The target is a plasmid stabilization protein from Cyanophyceae.

Target sequence: MRRYIISVPALQDLQEIIDYFAQTNVETGDKFINKFDAWCQKLRSFPAIGKRYNGVYPGLRGVLIDEYIMFYRVTDDLVEIVRIVHGKRDLLSLFQ

Starting nanobody, numbered sequentially along its chain: DVQLVESGGGVVQPGGSLRLSCVASGYKYAFIDMGWYRQAPGKEREKVAHILLVNRTNYADSAKGRFTISRDESKNTVYLQMNSLRPEDTAAYYCRAQEGSLGDYYWGQGTLVTVSS

Folding the sequences together gives this model.
């Protein structure tokens, strides 16, 4: 079972999402964090479960959390959470 | 390599306050857990408070209502605000950070807190 790690940009993305929910619906923010945590644990056992986004960045995969995509990469020993972005965002410009 | 540096310890009278800081450097990834432990002379090291992703917090019973852990949004710096200090809070206080989901803990050198009349 691989460990997971979170990139600094992904932590910043997560914080912005939670700050948004804190202004609108705190319960939604708590549920989002729980789903995020659950996905991080699942990816340790099933790293290939996420959709491939090779057109955005080589080796990139993603899973959905509500209207957001949690992007990650799988390396030899790690699942790295790379970004967490709204699904309607321009994905190519995000990784350029 | 990851380094944690604590500061803010000192000597205070009972009922006083101190604010501890822990500054992380040399990290490549975000910390999923940062927190404070303490060790009084002759005792085992014990958890005081920790802060998880997005400022979720957890406190030991001895700290609830008196201590507050917080985190600087733009830096990997963690604070412990200690109010209403008692002689039994006298200890070396250590910062600990966890980078990954498995066992990669980093410890600071400690900062001494002495509460005496």
């Amino acid at each position: 079972m691989r460990r997971y790690i979170i990139s600094v940009p992904a932590l910043q993305d997560l914080q912005e999402i939670i700050d948004y929910f804190a202004q609108t619906n705190v319960e939604t923010g708590d549920k989002f964090i729980n789903k995020f945590d659950a996905w991080c644990q699942k990816l340790r056992s099933f790293p290939a479960i996420g959709k491939r986004y090779n057109g955005v960045y080589p080796g990139l995969r993603g899973v959905l959390i509500d209207e957001y995509i949690m992007f990650y990469r799988v390396t030899d020993d790690l699942v790295e959470i790379v970004r967490i972005v709204h699904g309607k965002r321009d994905l190519l410009s995000l990784f350029q | 390599d990851v380094q944690l540096v604590e500061s803010g310890g000192g000597v205070v009278q009972p009922g006083g306050s101190l604010r501890l800081s822990c500054v992380a450097s040399g990290y490549k990834y975000a910390f999923i857990d940062m927190g404070w432990y303490r060790q009084a002379p002759g005792k085992e090291r014990e958890k005081v408070a920790h802060i998880l992703l997005v400022n979720r917090t957890n406190y030991a019973d001895s700290a609830k209502g008196r201590f507050t852990i917080s985190r600087d949004e733009s830096k990997n710096t963690v604070y412990l605000q200690m109010n209403s200090l008692r002689p039994e809070d006298t200890a070396a206080y250590y910062c600990r950070a966890q980078e990954g989901s498995l066992g990669d803990y980093y410890w600071g050198q400690g900062t001494l807190v002495t509460v005496s009349s």

All structures and binding effects described here come from computation, not from measurement.

The first mutant changes binder glycine 100 to serine and serine 101 to threonine, and is predicted to grip the target less tightly than the starting design, our baseline. In the CDR3 loop, Gly100 only grazes target Tyr4 and Ile5, while Ser101 hydrogen-bonds to the backbone of Tyr4 and rests against Tyr4 and Arg44. The mutant has no reliable binding pose, so neither substitution can be singled out.

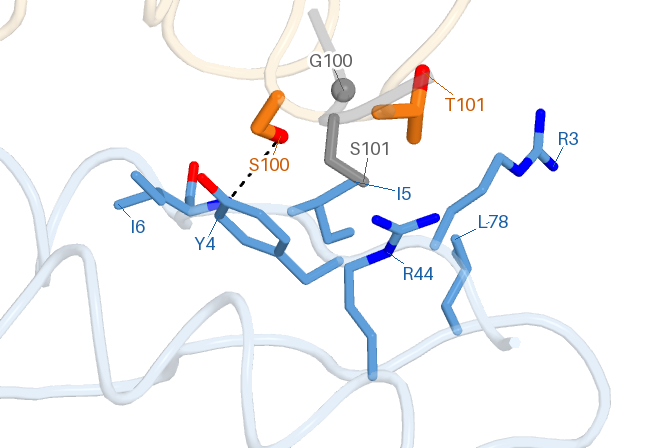
Serine 101 to threonine and glycine 100 to serine near target Arg3, Tyr4 and Arg44, with old side chains gray, new ones orange and target residues blue. Each close-up shows one of several predicted models, with close polar atoms joined by dashes; the text goes by what most predictions agree on, which may be fewer bonds.

When tyrosine 29 to asparagine is introduced into the baseline, predicted binding is weakened. Tyr29, in CDR1, lies against target Ile5. The mutant cannot be placed with confidence, but a small polar amide is probably a poor replacement for an aromatic ring on this hydrophobic side chain.

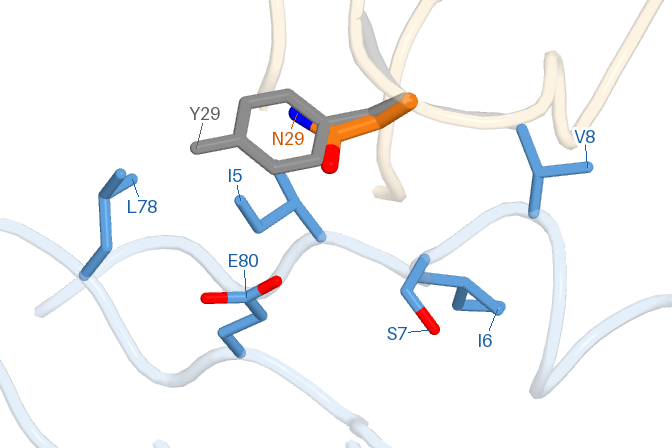
Tyrosine 29 to asparagine, overlaid on the baseline pose near target Ile5 and Glu80.

If tyrosine 27 is changed to methionine, asparagine 55 to aspartate and serine 101 to leucine, binding is likely to be poorer. Tyr27 in CDR1 has no stable contact, and Asn55 in CDR2 only brushes target Gln15. No dependable pose emerges, and Ser101, with its bonds to target Tyr4, seems to have the most to lose.

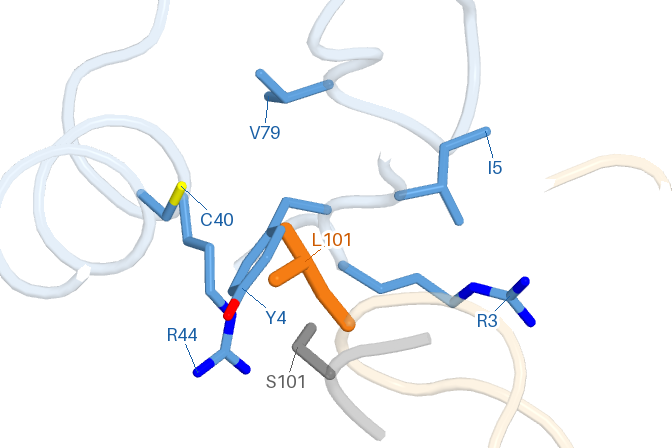
Serine 101 to leucine, overlaid on the baseline pose near target Tyr4 and Arg44.

The mutant carrying tyrosine 29 to glutamine and leucine 102 to phenylalanine is expected to hold the target less tightly. It removes the ring that covers target Ile5 and adds a rigid one in CDR3, where Leu102 meets target Arg3 and Arg44. Its pose is uncertain, and either change could be responsible.

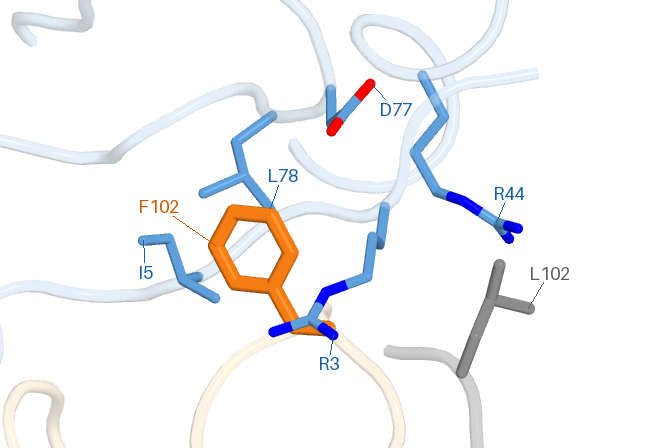
Leucine 102 to phenylalanine, overlaid on the baseline pose near target Arg3 and Arg44.

When valine 54 to isoleucine and serine 101 to alanine are introduced, modelled binding is weakened. Val54, in CDR2, nestles among target helix residues Leu14, Gln15, Ile18 and Ile33. Isoleucine may fit there differently, and alanine lacks the serine hydroxyl, but without a trustworthy pose both explanations are tentative.

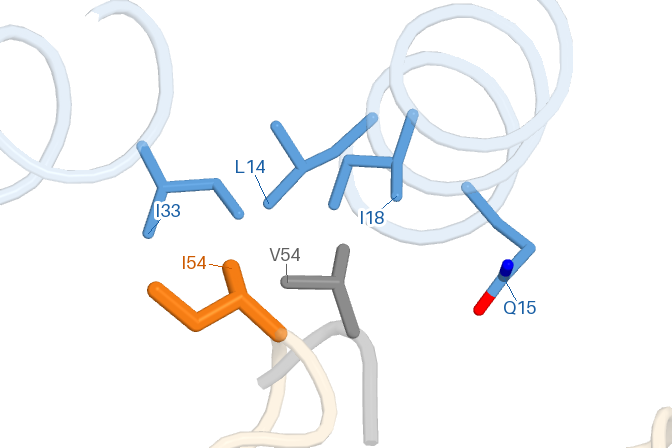
Valine 54 to isoleucine beside target Leu14, Gln15, Ile18 and Ile33.

If isoleucine 32 is changed to serine and glycine 100 to isoleucine, binding is likely to be poorer. Ile32, in CDR1, makes a hydrophobic contact with target Ile6 that serine would struggle to keep. A branched residue at 100 might also restrict CDR3, although the mutant's placement is unresolved.

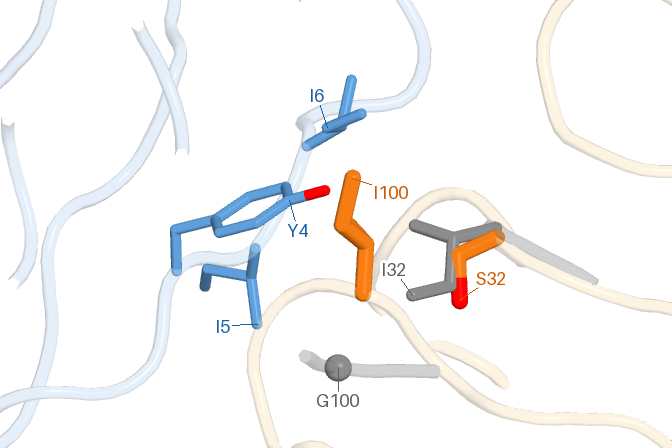
Glycine 100 to isoleucine and isoleucine 32 to serine, overlaid on the baseline pose near target Tyr4, Ile5 and Ile6.

The mutant with asparagine 55 to aspartate and leucine 102 to alanine is predicted to grip the target more tightly, and becomes the baseline. Asp55 loses the faint contact with target Gln15, and Ala102 only skims target Arg3, where leucine leaned on Arg3 and Arg44. These reduced contacts do not explain the gain.

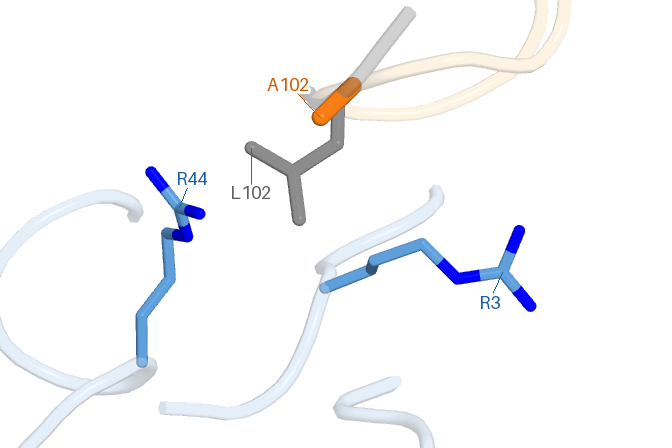
Leucine 102 to alanine beside target Arg3 and Arg44.

When tyrosine 29 to methionine and aspartate 104 to serine are introduced into this baseline, predicted binding is greatly weakened. Asp104, in CDR3, forms a salt bridge with target Arg3 that neutral serine cannot make, and methionine offers target Ile5 no flat ring. Both losses may contribute, and no convincing pose is found.

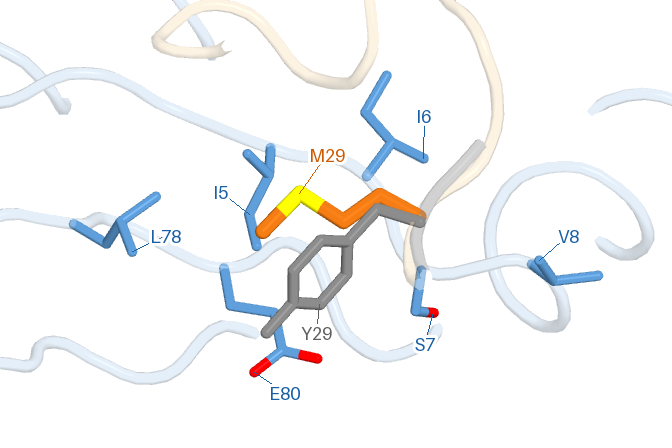
Tyrosine 29 to methionine, overlaid on the baseline pose near target Ile5 and Glu80.

If serine 101 is changed to valine and alanine 102 to tyrosine, binding is likely to be much poorer. Valine has no hydroxyl to offer the backbone of target Tyr4, and tyrosine may crowd the space near target Arg3. These are chemical inferences, since the mutant has no settled pose.

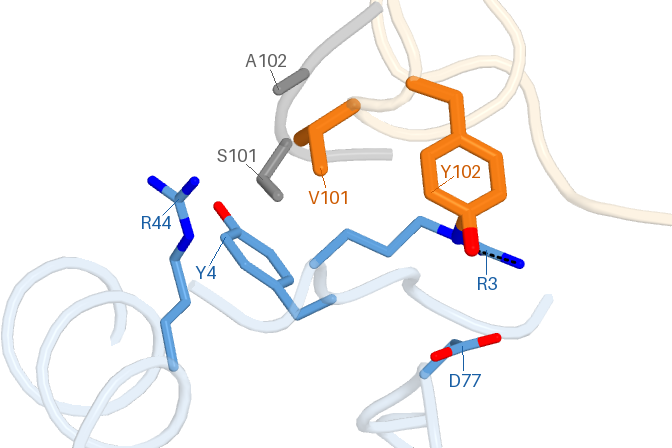
Serine 101 to valine and alanine 102 to tyrosine near target Arg3, Tyr4 and Arg44.

The mutant combining isoleucine 32 to leucine, valine 54 to histidine and glycine 100 to serine is computed to hold the target more tightly, and all three substitutions are carried forward. Leu32 reaches target Tyr4 as well as Ile6. His54 gives up target Leu14, Gln15 and Ile18 but keeps Ile33 and hydrogen-bonds to Asp37, as suits a polar ring at the edge of a hydrophobic patch. Ser100 now rests against target Arg3. Elsewhere, binder Tyr29 gains contact with target Ile6, and binder Arg56 leaves target Ile33. No single substitution can take the credit.

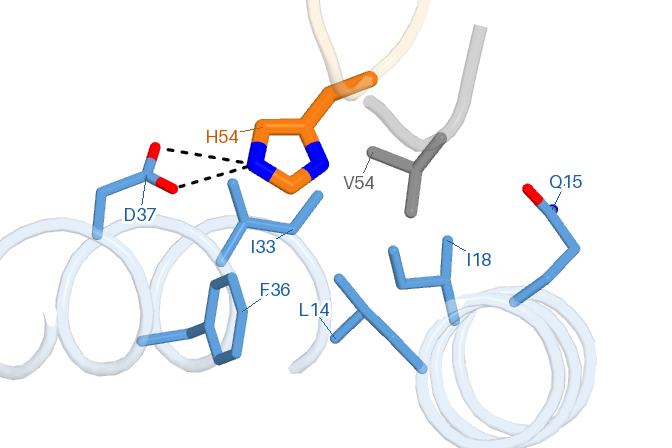
Valine 54 to histidine beside target Leu14, Ile18, Ile33 and Asp37.

When leucine 32 to aspartate and serine 101 to threonine are introduced, modelled binding is sharply weakened. Aspartate would put a charge where Leu32 covers target Tyr4 and Ile6, probably at a high cost in shed water. Threonine keeps a hydroxyl but adds a methyl group near the Tyr4 backbone. There is no reliable pose to confirm either effect.

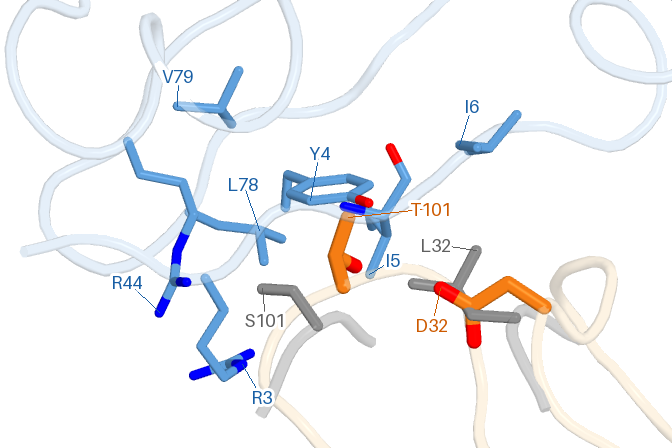
Serine 101 to threonine and leucine 32 to aspartate, overlaid on the baseline pose near target Tyr4, Ile6 and Arg44.

If arginine 56 is changed to serine and serine 101 to glutamine, binding is likely to be far poorer. In the current baseline, Arg56 of CDR2 forms a salt bridge with target Asp37. Serine has neither the reach nor the charge for this, and glutamine may be too long to bond to target Tyr4 as Ser101 does. The mutant's position remains uncertain.

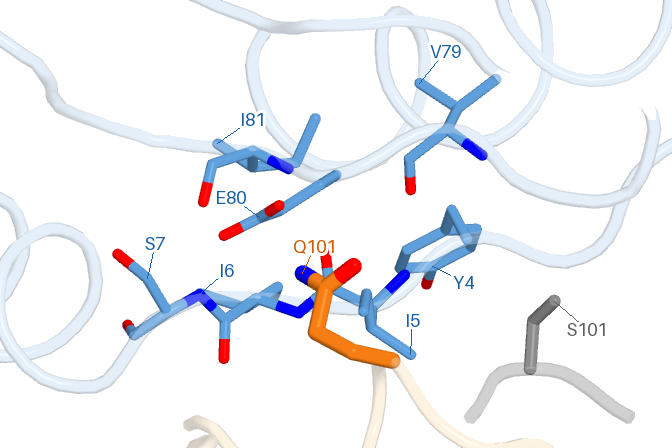
Serine 101 to glutamine, overlaid on the baseline pose near target Tyr4, Ile5 and Ile6.

The mutant with alanine 30 to methionine and arginine 56 to threonine is predicted to grip the target much less tightly. Ala30, in CDR1, pairs its backbone with that of target Ile6 and tucks against Ile6 and Leu11. Methionine could pry this pairing apart, while threonine forfeits the salt bridge to target Asp37. No clear pose emerges.

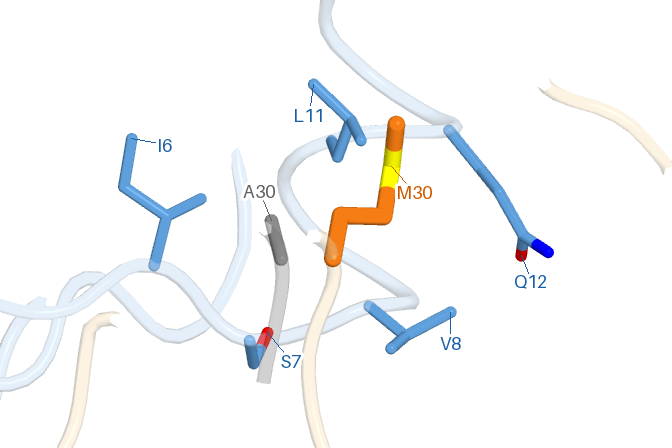
Alanine 30 to methionine, overlaid on the baseline pose near target Ile6 and Leu11.

When tyrosine 27 to phenylalanine, glutamate 99 to serine and serine 101 to alanine are introduced, computed binding is severely weakened. Tyr27 by now lies against target Val8, and Glu99 in CDR3 only grazes target Tyr4 and Ile5. The missing Ser101 hydroxyl is again a plausible cause, though the mutant cannot be placed reliably and the other changes may matter.

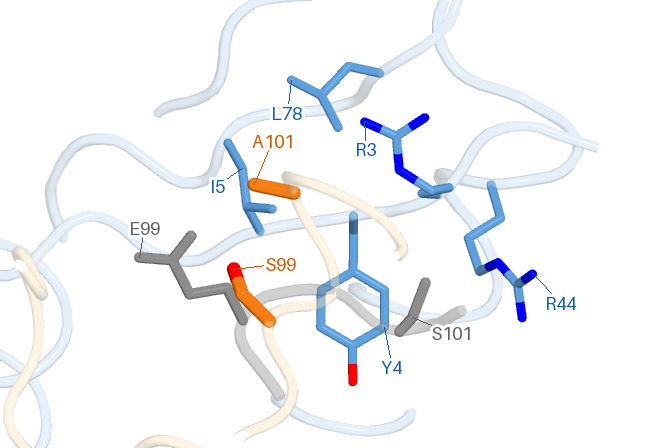
Serine 101 to alanine and glutamate 99 to serine, overlaid on the baseline pose near target Tyr4, Ile5 and Arg44.

If glutamate 99 is changed to glutamine, binding is likely to be better, and this mutant becomes the baseline. Gln99 touches target Tyr4 and Ile5 as lightly as glutamate does, while binder Tyr29 gains contact with target Ser7. Removing the charge may help indirectly, but the residue's own contacts do not account for the result.

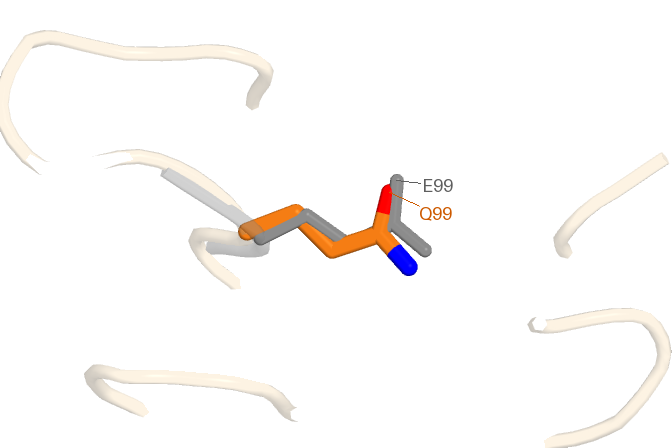
Glutamate 99 to glutamine, with no target residue near enough to be drawn.

The mutant carrying leucine 53 to isoleucine and alanine 102 to glutamate is expected to grip the target more tightly, and both substitutions are kept. In CDR2, Leu53 only brushes target Ile6 and Leu11, whereas Ile53 sits against both and reaches Leu14. Glu102 exchanges a faint contact with target Arg3 for packing and a salt bridge with Arg44. Binder Arg56 also regains target Ile33 and hydrogen-bonds to the backbone of Asp30, while binder Tyr29 loses target Ser7. Closer hydrophobic fit and charge pairing may both contribute.

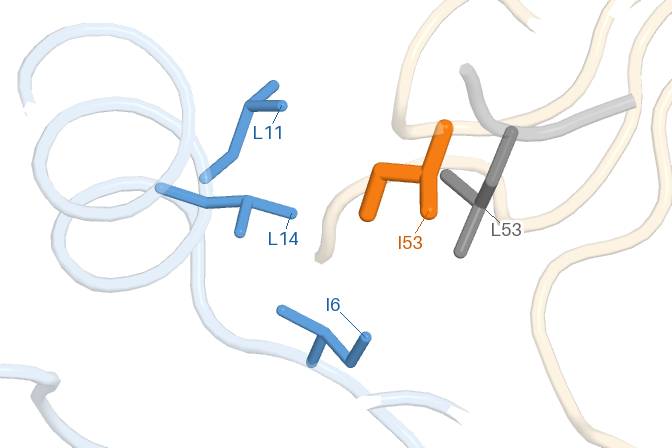
Leucine 53 to isoleucine beside target Ile6, Leu11 and Leu14.

This mutant is the best design overall, with a confidently modelled interface and far better predicted binding than the start. It differs from the start in Leu32, Ile53, His54, Asp55, Gln99, Ser100 and Glu102.

Final sequence: DVQLVESGGGVVQPGGSLRLSCVASGYKYAFLDMGWYRQAPGKEREKVAHILIHDRTNYADSAKGRFTISRDESKNTVYLQMNSLRPEDTAAYYCRAQQSSEGDYYWGQGTLVTVSS

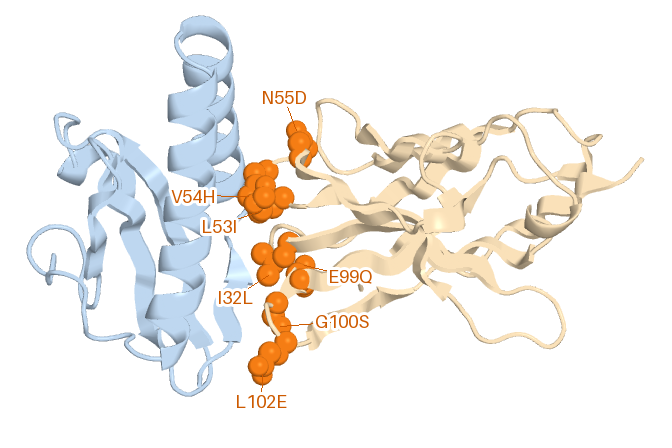
The final complex, with the target pale blue, the binder pale orange and side chains that differ from the start as orange spheres.

The predictions favor a binder that holds the target's N-terminal strand through backbone hydrogen bonds, from Ala30 to target Ile6 and from Ser101 to target Tyr4. Small residues appear to suit both positions, and serine in particular at 101. Every mutant that replaces either fares worse, although each also carries other substitutions. Around these bonds, the favored packing comes from tyrosine at 29 against target Ile5, leucine at 32 against Tyr4 and Ile6, and isoleucine at 53 against Ile6, Leu11 and Leu14.

The predictions also favor complementary polar groups. Acidic binder residues at 102 and 104 pair with target Arg44 and Arg3, respectively. On the target's helices, binder His54 bonds to Asp37, Arg56 ends up engaging Asp30 and Asn34, and framework Lys75 reaches Gln15. At binder position 99, where glutamate makes no salt bridge to the target, neutral glutamine is preferred.

The clearest change to avoid is a small polar residue in place of Tyr29. Combined substitutions also argue, less directly, against bulk at 30 or 101, polar or charged residues at 32, aromatic rings at 102, and removing the charge at 56 or 104.